# Fitting a nanobody to a Methanobrevibacter SseB domain protein

The target was an SseB protein N-terminal domain-containing protein from Methanobrevibacter, possibly a single domain of it: MEINIEELKKVTLYCPTYKVDDDMNFIAFGDENNFKIAVFTTEEKYEAGYEYLKLDQQEQEYSLYTTDMELFIELAVNDDGFSGLIVNLPEDNMIVDSEKLASLK

The starting binder was a nanobody: QVQLQESGGGLVQSGGSLRLSCAASRNNGTIVRFGWYRQAPGNQRELVASISDSGSTNYVDSVKGRFTISRDIAENTVYLQMNSLNPEDTAVYYCKGILRRSPVNFDYWGKGTQVTVSS

The predicted pose of the binder on its target:
């Protein structure tokens, strides 16, 4: 399915998050200079990813956070370490790089 | 990428003391929590002590009163003073750092340093 850019901006994103000393954090892959954030496009995809990542077996407790693409568009514009989104692990494993996200601004 | 380097491990007799150090390389964030973990053969890695950037500390019960965690913010270094060591403290000790780069964190681990306590 081709995704229209305007439709992409409207997508509700389901994000696993955890807290360290009251700061909410997304799940990231990479390092502080080049990282991608894990997100999901439906609650069903989120639940599959939760199982795949074994989030119920981790030291920290994970919570569902919902948001939209605007948060990640702003991150792509403002943080040169953020390199994009990893969408719908493990099944789709689609990458939306930060250059594409920034172009939606 | 942050690198953590432990030092200060070695062989010591029961009742003795060791001081472990862990220096973090220069980084583009704030290490908001350091921790010392240990792993003996056949066991899972366990937390021993942790310290936040505000100085708040936590210890596993088996080391309370004997071990002291501290940090030098300027040197980006964490220490573990280990007193009254006994053979049950024998393990590889690992330094862990949690780097904050909002809105994400990164965990970094050292390679470990061996501590051996003889009877």
């Amino acid at each position: 399915m081709e995704i229209n850019i305007e439709e992409l901006k409207k997508v509700t994103l389901y994000c696993p998050t955890y807290k360290v000393d009251d700061d909410m954090n997304f799940i990231a892959f990479g390092d502080e200079n080049n990282f991608k954030i894990a997100v999901f496009t439906t609650e069903e995809k989120y639940e599959a990813g939760y199982e795949y990542l074994k989030l119920d077996q981790q030291e920290q407790e994970y919570s569902l956070y919902t948001t939209d693409m605007e948060l990640f568009i702003e991150l792509a514009v403002n943080d040169d370490g953020f390199s994009g989104l990893i969408v719908n692990l493990p099944e789709d494993n689609m990458i939306v790089d930060s250059e594409k996200l920034a172009s939606l601004k | 990428q942050v690198q953590l380097q432990e030092s200060g491990g070695g062989l010591v007799q029961s009742g003795g003391s060791l001081r472990l150090s862990c220096a973090a390389s220069r980084n583009n964030g704030t290490i908001v929590r350091f921790g010392w973990y240990r792993q003996a053969p056949g066991n899972q890695r366990e937390l021993v002590a942790s310290i936040s950037d505000s100085g708040s500390t936590n210890y596993v019960d088996s080391v309370k009163g004997r071990f002291t965690i501290s940090r030098d913010i300027a040197e980006n270094t964490v220490y573990l003073q280990m007193n009254s060591l006994n053979p049950e403290d024998t393990a590889v000790y690992y330094c862990k750092g949690i780097l904050r780069r909002s809105p994400v964190n990164f965990d970094y681990w050292g390679k470990g340093t061996q501590v051996t306590v003889s009877s």

Numbering runs sequentially along each chain, not by an antibody scheme. All structures and binding outcomes here were computed, not measured.

The target site combined a hydrophobic patch (Phe26, Ala28, Phe35, Ile37, Leu75) with many acidic residues. The binder's CDR3 loop laid Pro103, Val104 and Phe106 on the patch, while its Arg100 and Arg101, along with Arg33 of CDR1, formed salt bridges. Each step modified the reference, meaning the best design so far.

## The CDR3 loop

Step 1. Asn105→Asp was predicted to be unfavorable for binding. The binder's asparagine had rested against target Asn25, whereas aspartate only grazed target Tyr18, Val20 and Asn25. Binder Arg101 also lost its salt bridge to target Asp80. An added negative charge probably suited this acidic surface poorly.

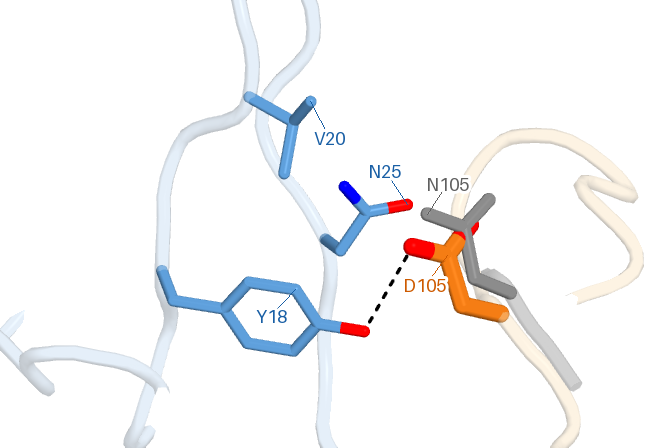
Asn105→Asp, with the old side chain gray, the new one orange, and target Tyr18, Val20 and Asn25 blue. These views use one predicted model apiece and draw its polar contacts as dashes; some don't hold up in repeat predictions, and the text doesn't count them.

Step 2. Arg101→Phe/Val104→Phe was a large predicted regression from the reference. Binder Arg101 had paired with target Asp79 and Asp80 and hydrogen-bonded to the Glu32 backbone, while binder Val104 had nestled in the hydrophobic patch. The variant could not be placed reliably, so lost charge and added bulk both remained possible causes.

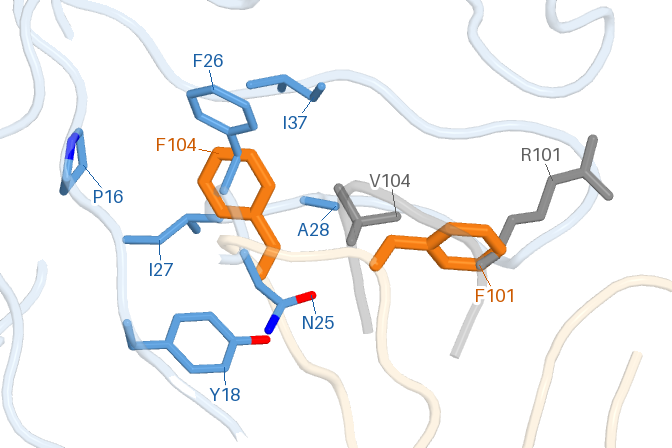
Arg101→Phe/Val104→Phe laid onto the earlier pose, with target residues including Phe26, Ala28 and Ile37.

Step 3. Pro103→Ile/Phe106→Val was expected to make the binder much looser. Binder Pro103 had touched target Phe26 and Leu75, and binder Phe106 had spanned target Ala28, Asp31, Glu32 and Phe35. No dependable pose emerged, and this step alone could not separate the replacements.

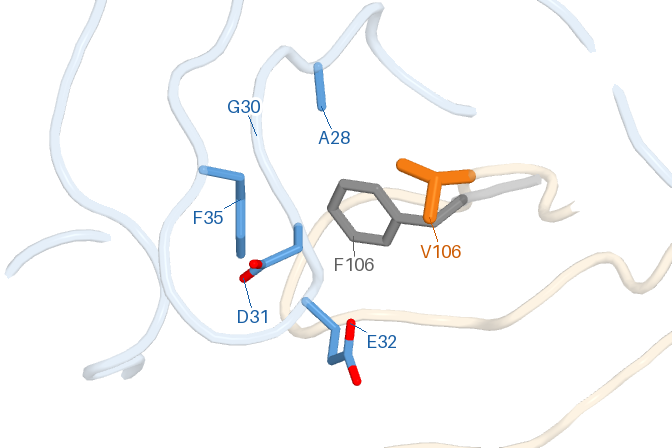
Phe106→Val laid onto the earlier pose, with target Ala28, Asp31, Glu32 and Phe35.

Step 4. The Val104→Ile variant looked like a far worse binder in the prediction. Valine had fitted among target Phe26, Ala28, Phe35 and Ile37, but with isoleucine the binding geometry became uncertain. Isoleucine is just one methylene larger, which suggested a pocket with little spare room.

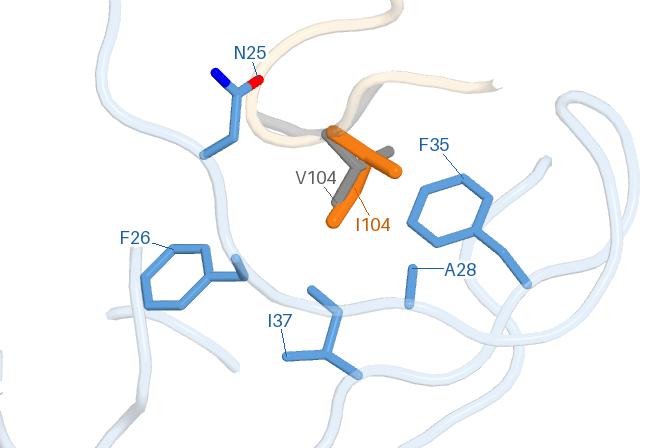
Val104→Ile among target Phe26, Ala28, Phe35 and Ile37.

Step 5. Predicted affinity after Asn105→Phe/Tyr108→Asp was greatly reduced. Binder Asn105 had contacted target Asn25, and binder Tyr108 had hydrogen-bonded to target Glu32. The new ring may have crowded its neighbors, or the aspartate may have repelled that glutamate, but there was no trustworthy pose to consult.

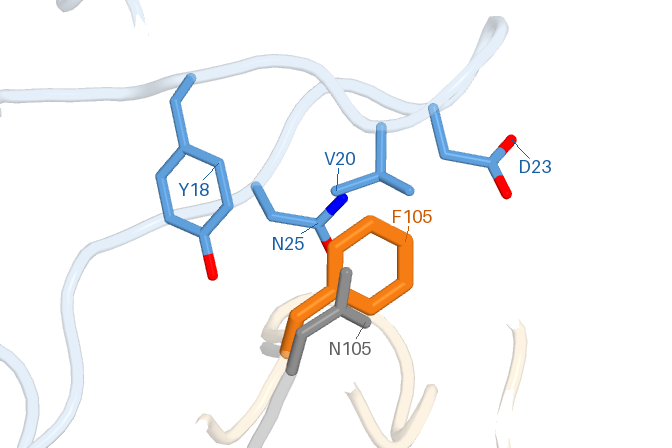
Asn105→Phe with target Tyr18, Val20, Asp23 and Asn25.

## Polar contacts around the patch

Step 6. Arg33→His had essentially no predicted effect. The binder's salt bridge to target Asp21 became a hydrogen bond, so a polar contact apparently sufficed at this CDR1 position. The starting design remained the reference.

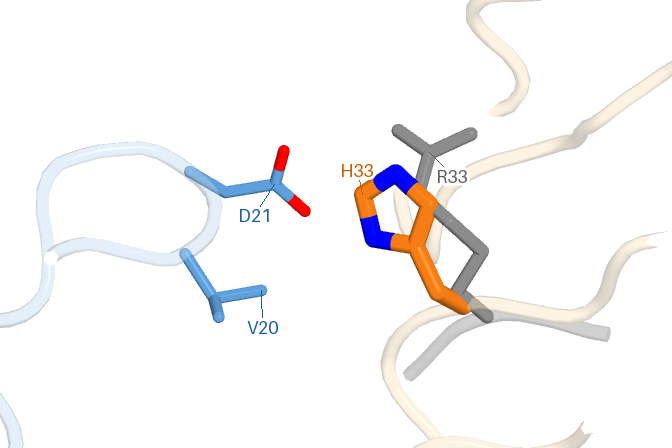
Arg33→His with target Val20 and Asp21.

Step 7. Ser102→Ala/Asn105→Gln was a predicted improvement, and both replacements entered the reference. Binder residue 102 only brushed target Asp79, before and after. The longer glutamine kept contact with target Asn25, added a hydrogen bond to it, and reached target Tyr18 and Val20. These contacts pointed toward the glutamine, although neither replacement was tested alone.

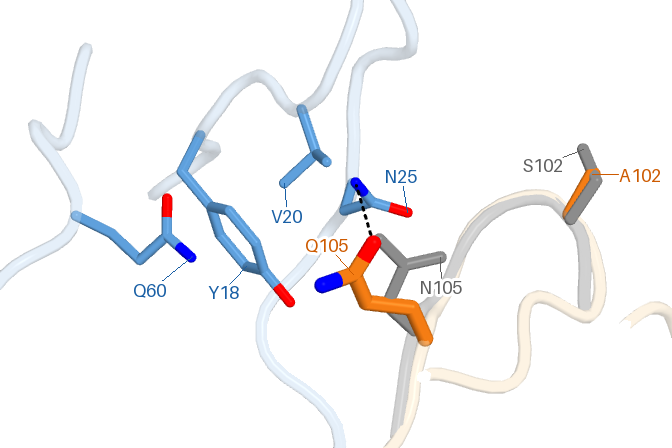
Ser102→Ala/Asn105→Gln with target Tyr18, Val20, Asn25 and Gln60.

Step 8. Arg101→Lys/Ala102→Tyr left the modelled binding neither tighter nor looser, and was not kept. Lysine preserved arginine's contacts with target Glu32 and Asp79 but not Asp80, while tyrosine merely skimmed target Leu75 and Asp79. Binder Gln1 gained a backbone hydrogen bond to target Glu32. Meanwhile, binder Asn28 lost its hydrogen bond to target Asn33, and binder Arg100 its salt bridge to target Asp23. Retaining the positive charge at 101 may have made the pair tolerable.

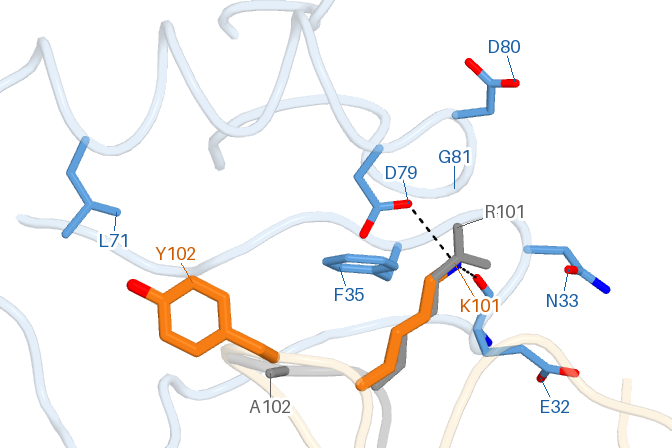
Arg101→Lys/Ala102→Tyr with target residues including Glu32, Asp79 and Asp80.

## The hydrophobic patch and its border

Step 9. The Pro103→Ile variant looked like a better binder in the model and became the reference. Isoleucine kept the backbone-to-backbone hydrogen bond with target Phe26 and the packing against target Phe26 and Leu75, and it also reached target Ile37. Binder Arg101 gained contact with target Phe35, though binder Arg100 lost its salt bridge to target Asp23. Fuller coverage of the patch plausibly explained the gain. It also cast suspicion on Phe106→Val in step 3, although the background had since changed.

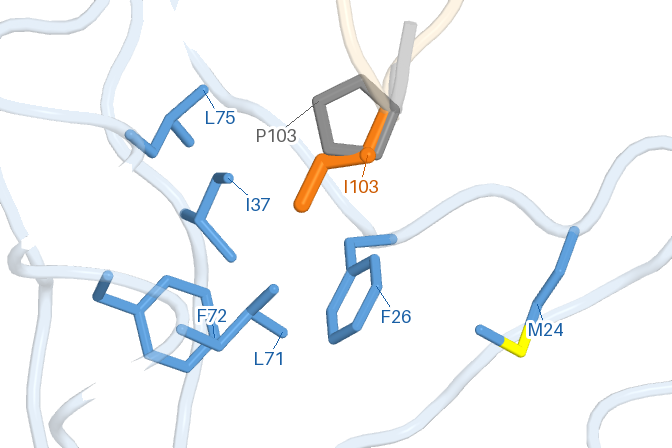
Pro103→Ile with target residues including Phe26, Ile37 and Leu75.

Step 10. Computed affinity after Gln105→Val was about unchanged, so glutamine stayed. Valine still lay against target Tyr18 and Asn25 but gave up the Val20 contact and the Asn25 hydrogen bond. Binder Arg100 regained its salt bridge to target Asp23, while binder Arg101 stopped packing against target Glu32. Gains and losses may have cancelled.

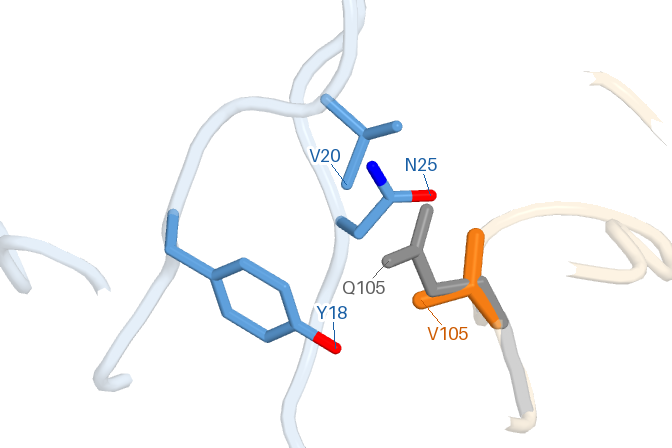
Gln105→Val with target Tyr18, Val20 and Asn25.

Step 11. Ala102→Asn/Val104→Phe was predicted to be strongly unfavorable. Binder Ala102 had hardly met the target, whereas binder Val104 had sat among target Phe26, Ala28, Phe35 and Ile37. The variant had no reliable placement. Crowding at 104 would fit steps 2 and 4, though the asparagine could have contributed.

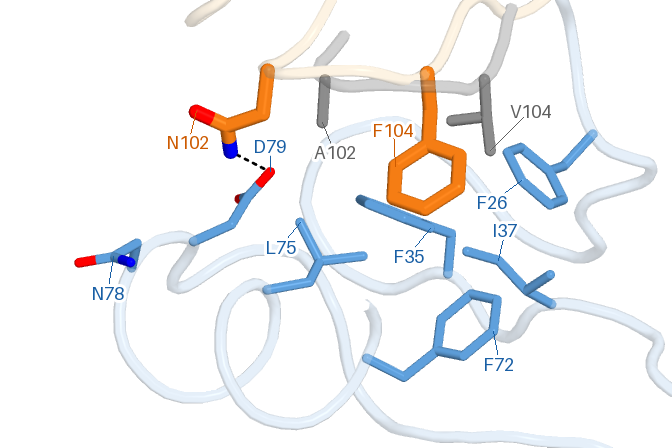
Ala102→Asn/Val104→Phe with target residues including Phe26, Phe35, Ile37 and Asp79.

Step 12. Phe106→Tyr was a large computed regression from the reference. The ring still met target Gly30, Asp31 and Glu32 but lost target Ala28 and Phe35. Tyrosine adds only a hydroxyl, so the hydrophobic part of this site probably could not accommodate that group's size or polarity.

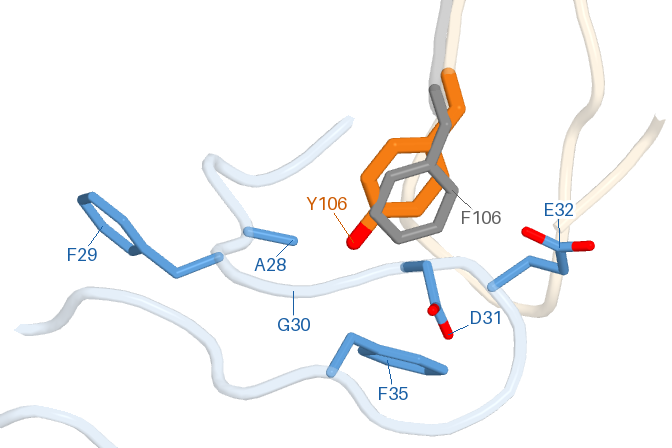
Phe106→Tyr with target Ala28, Gly30, Asp31, Glu32 and Phe35.

Step 13. Ile103→Leu/Gln105→Phe was expected to loosen binding greatly. Binder Ile103 had covered target Phe26, Ile37 and Leu75, and binder Gln105 had hydrogen-bonded to target Asn25. The new pose was too uncertain to interpret. As in step 5, phenylalanine at 105 was a suspect, but leucine's different branching could also have mattered.

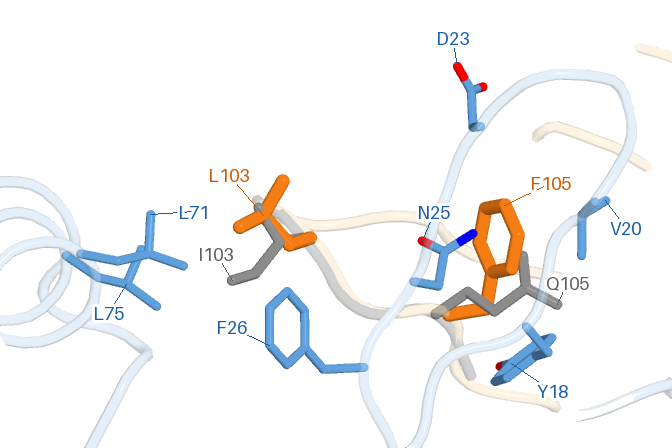
Ile103→Leu/Gln105→Phe with target residues including Tyr18, Asn25, Phe26 and Leu75.

## CDR1 and the flanks of CDR3

Step 14. The Asn28→Asp variant looked like a worse binder in the prediction. Asparagine had hydrogen-bonded to target Asn33, while aspartate found no lasting partner. Binder Gln105 also lost its contacts with target Tyr18 and Asn25, although binder Gln1 gained a backbone hydrogen bond to target Glu32. Exchanging a hydrogen-bond donor for a negative charge may have unsettled the wider interface.

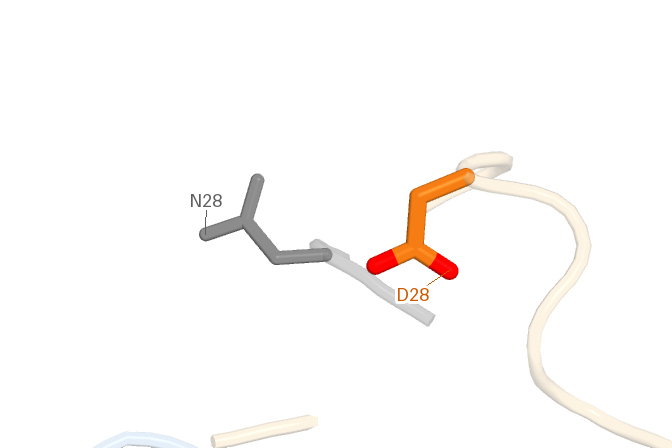
Asn28→Asp, with the old binder laid onto the new pose and no target residue near enough to draw.

Step 15. Predicted affinity after Gln105→Thr improved, and threonine joined the reference. Glutamine had lain across target Tyr18, Val20 and Asn25, hydrogen-bonding to the last. Threonine stayed against Asn25 but made both backbone and side-chain hydrogen bonds to target Tyr18. Binder Arg100 recovered its salt bridge to target Asp23. The similarly shaped valine had restored that bridge without an overall gain, so the hydroxyl probably made the difference.

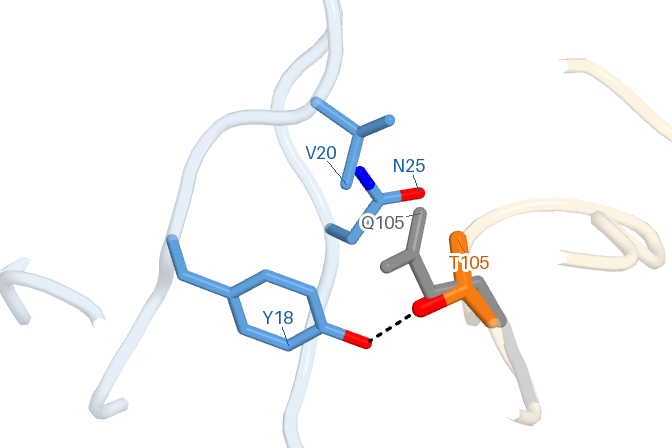
Gln105→Thr with target Tyr18, Val20 and Asn25.

Step 16. Asn28→Arg/Phe106→Val was computed to be highly unfavorable. Binder residue 28 traded its hydrogen bond to target Asn33 for a salt bridge to target Asp80, and valine kept only target Ala28 from the ring's former contacts. The binder shifted, bringing its Arg101, Ile103 and Val104 against target Asp79, Leu71 and Leu75, respectively. Its Arg100 lost packing against target Asp23 and hydrogen bonds to target Met24 and Asn25. Loss of the ring was the likelier cause, but it was not isolated.

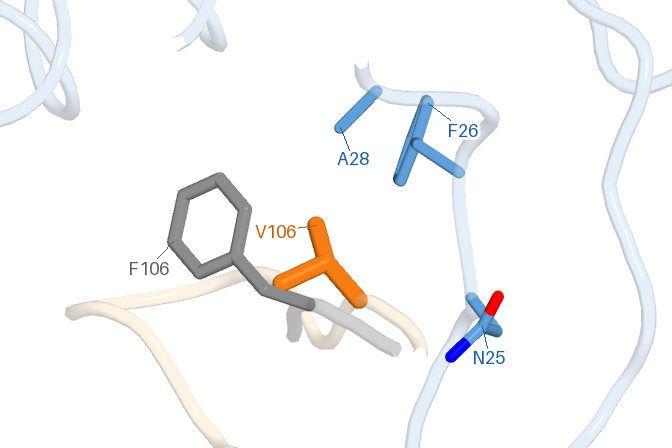
Phe106→Val, with the old binder laid onto the new pose, beside target Asn25, Phe26 and Ala28.

Step 17. Arg100→Asp was a steep predicted regression from the reference. Arginine had lain against target Asp23, formed a salt bridge with it, and hydrogen-bonded to target Asn25 and the Met24 backbone. Aspartate made only glancing contact with Asn25. It was probably too short for this network and repelled by the target's carboxylate.

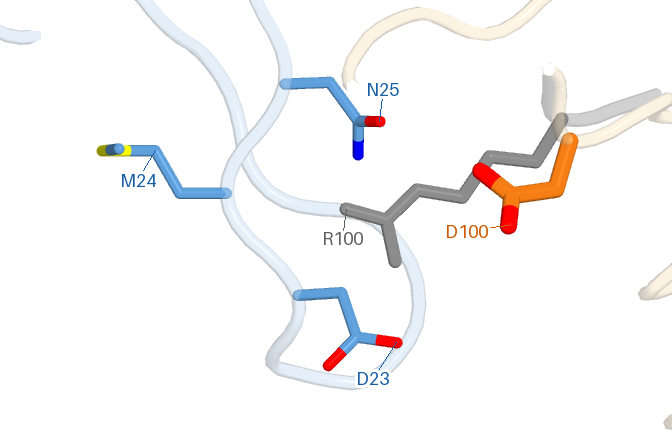
Arg100→Asp with target Asp23, Met24 and Asn25.

Step 18. Ile98→Ser was expected to make the binder looser. Isoleucine had leaned on target Val20, while serine held no consistent contact. Binder Thr105 switched its hydrogen bonds from target Tyr18 to Asn25, and binder Arg100 lost its salt bridge to target Asp23. The isoleucine may therefore have both supplied a hydrophobic contact and braced the loop.

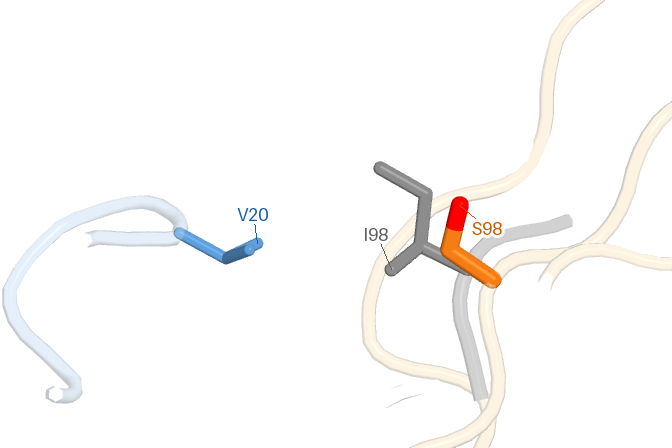
Ile98→Ser with target Val20.

## The interface as a whole

The best design carried Ser102→Ala/Pro103→Ile/Asn105→Thr. It had a confidently modelled interface and was predicted to bind far better than the starting nanobody.

Its sequence was: QVQLQESGGGLVQSGGSLRLSCAASRNNGTIVRFGWYRQAPGNQRELVASISDSGSTNYVDSVKGRFTISRDIAENTVYLQMNSLNPEDTAVYYCKGILRRAIVTFDYWGKGTQVTVSS

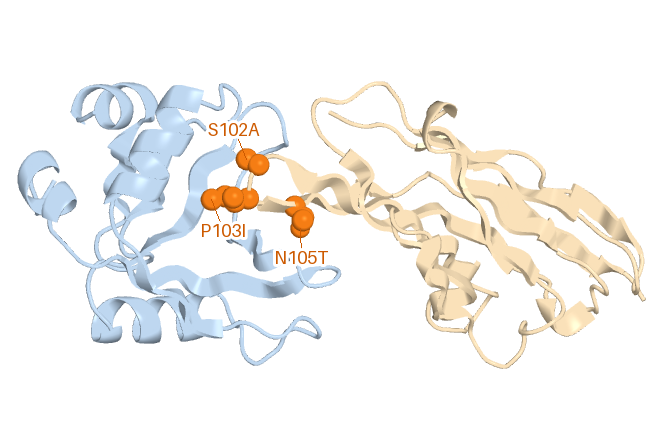
The final complex, with the target pale blue, the binder pale orange, and side chains that differ from the start as orange spheres.

The predictions favored a CDR3 closely fitted to the target's hydrophobic patch. That meant isoleucine at binder position 103, with its backbone bonded to target Phe26, a compact valine at 104, and phenylalanine at 106. Beside the patch, they favored a hydrophobic Ile98 against target Val20 and a small, hydrogen-bonding Thr105 facing target Tyr18.

They also favored positive charge opposite the target's acids, with binder Arg100 at target Asp23 and binder Arg101 at target Asp79 and Asp80. The binder tolerated histidine at 33, and lysine at 101 together with tyrosine at the lightly engaged position 102.

The predictions argued against aspartate at binder positions 28, 100 and 105, serine at 98, and even the modest enlargements to isoleucine at 104 or tyrosine at 106. Phenylalanine at 101, 104 or 105, valine at 106 and aspartate at 108 also deserved caution, although each appeared only in paired replacements.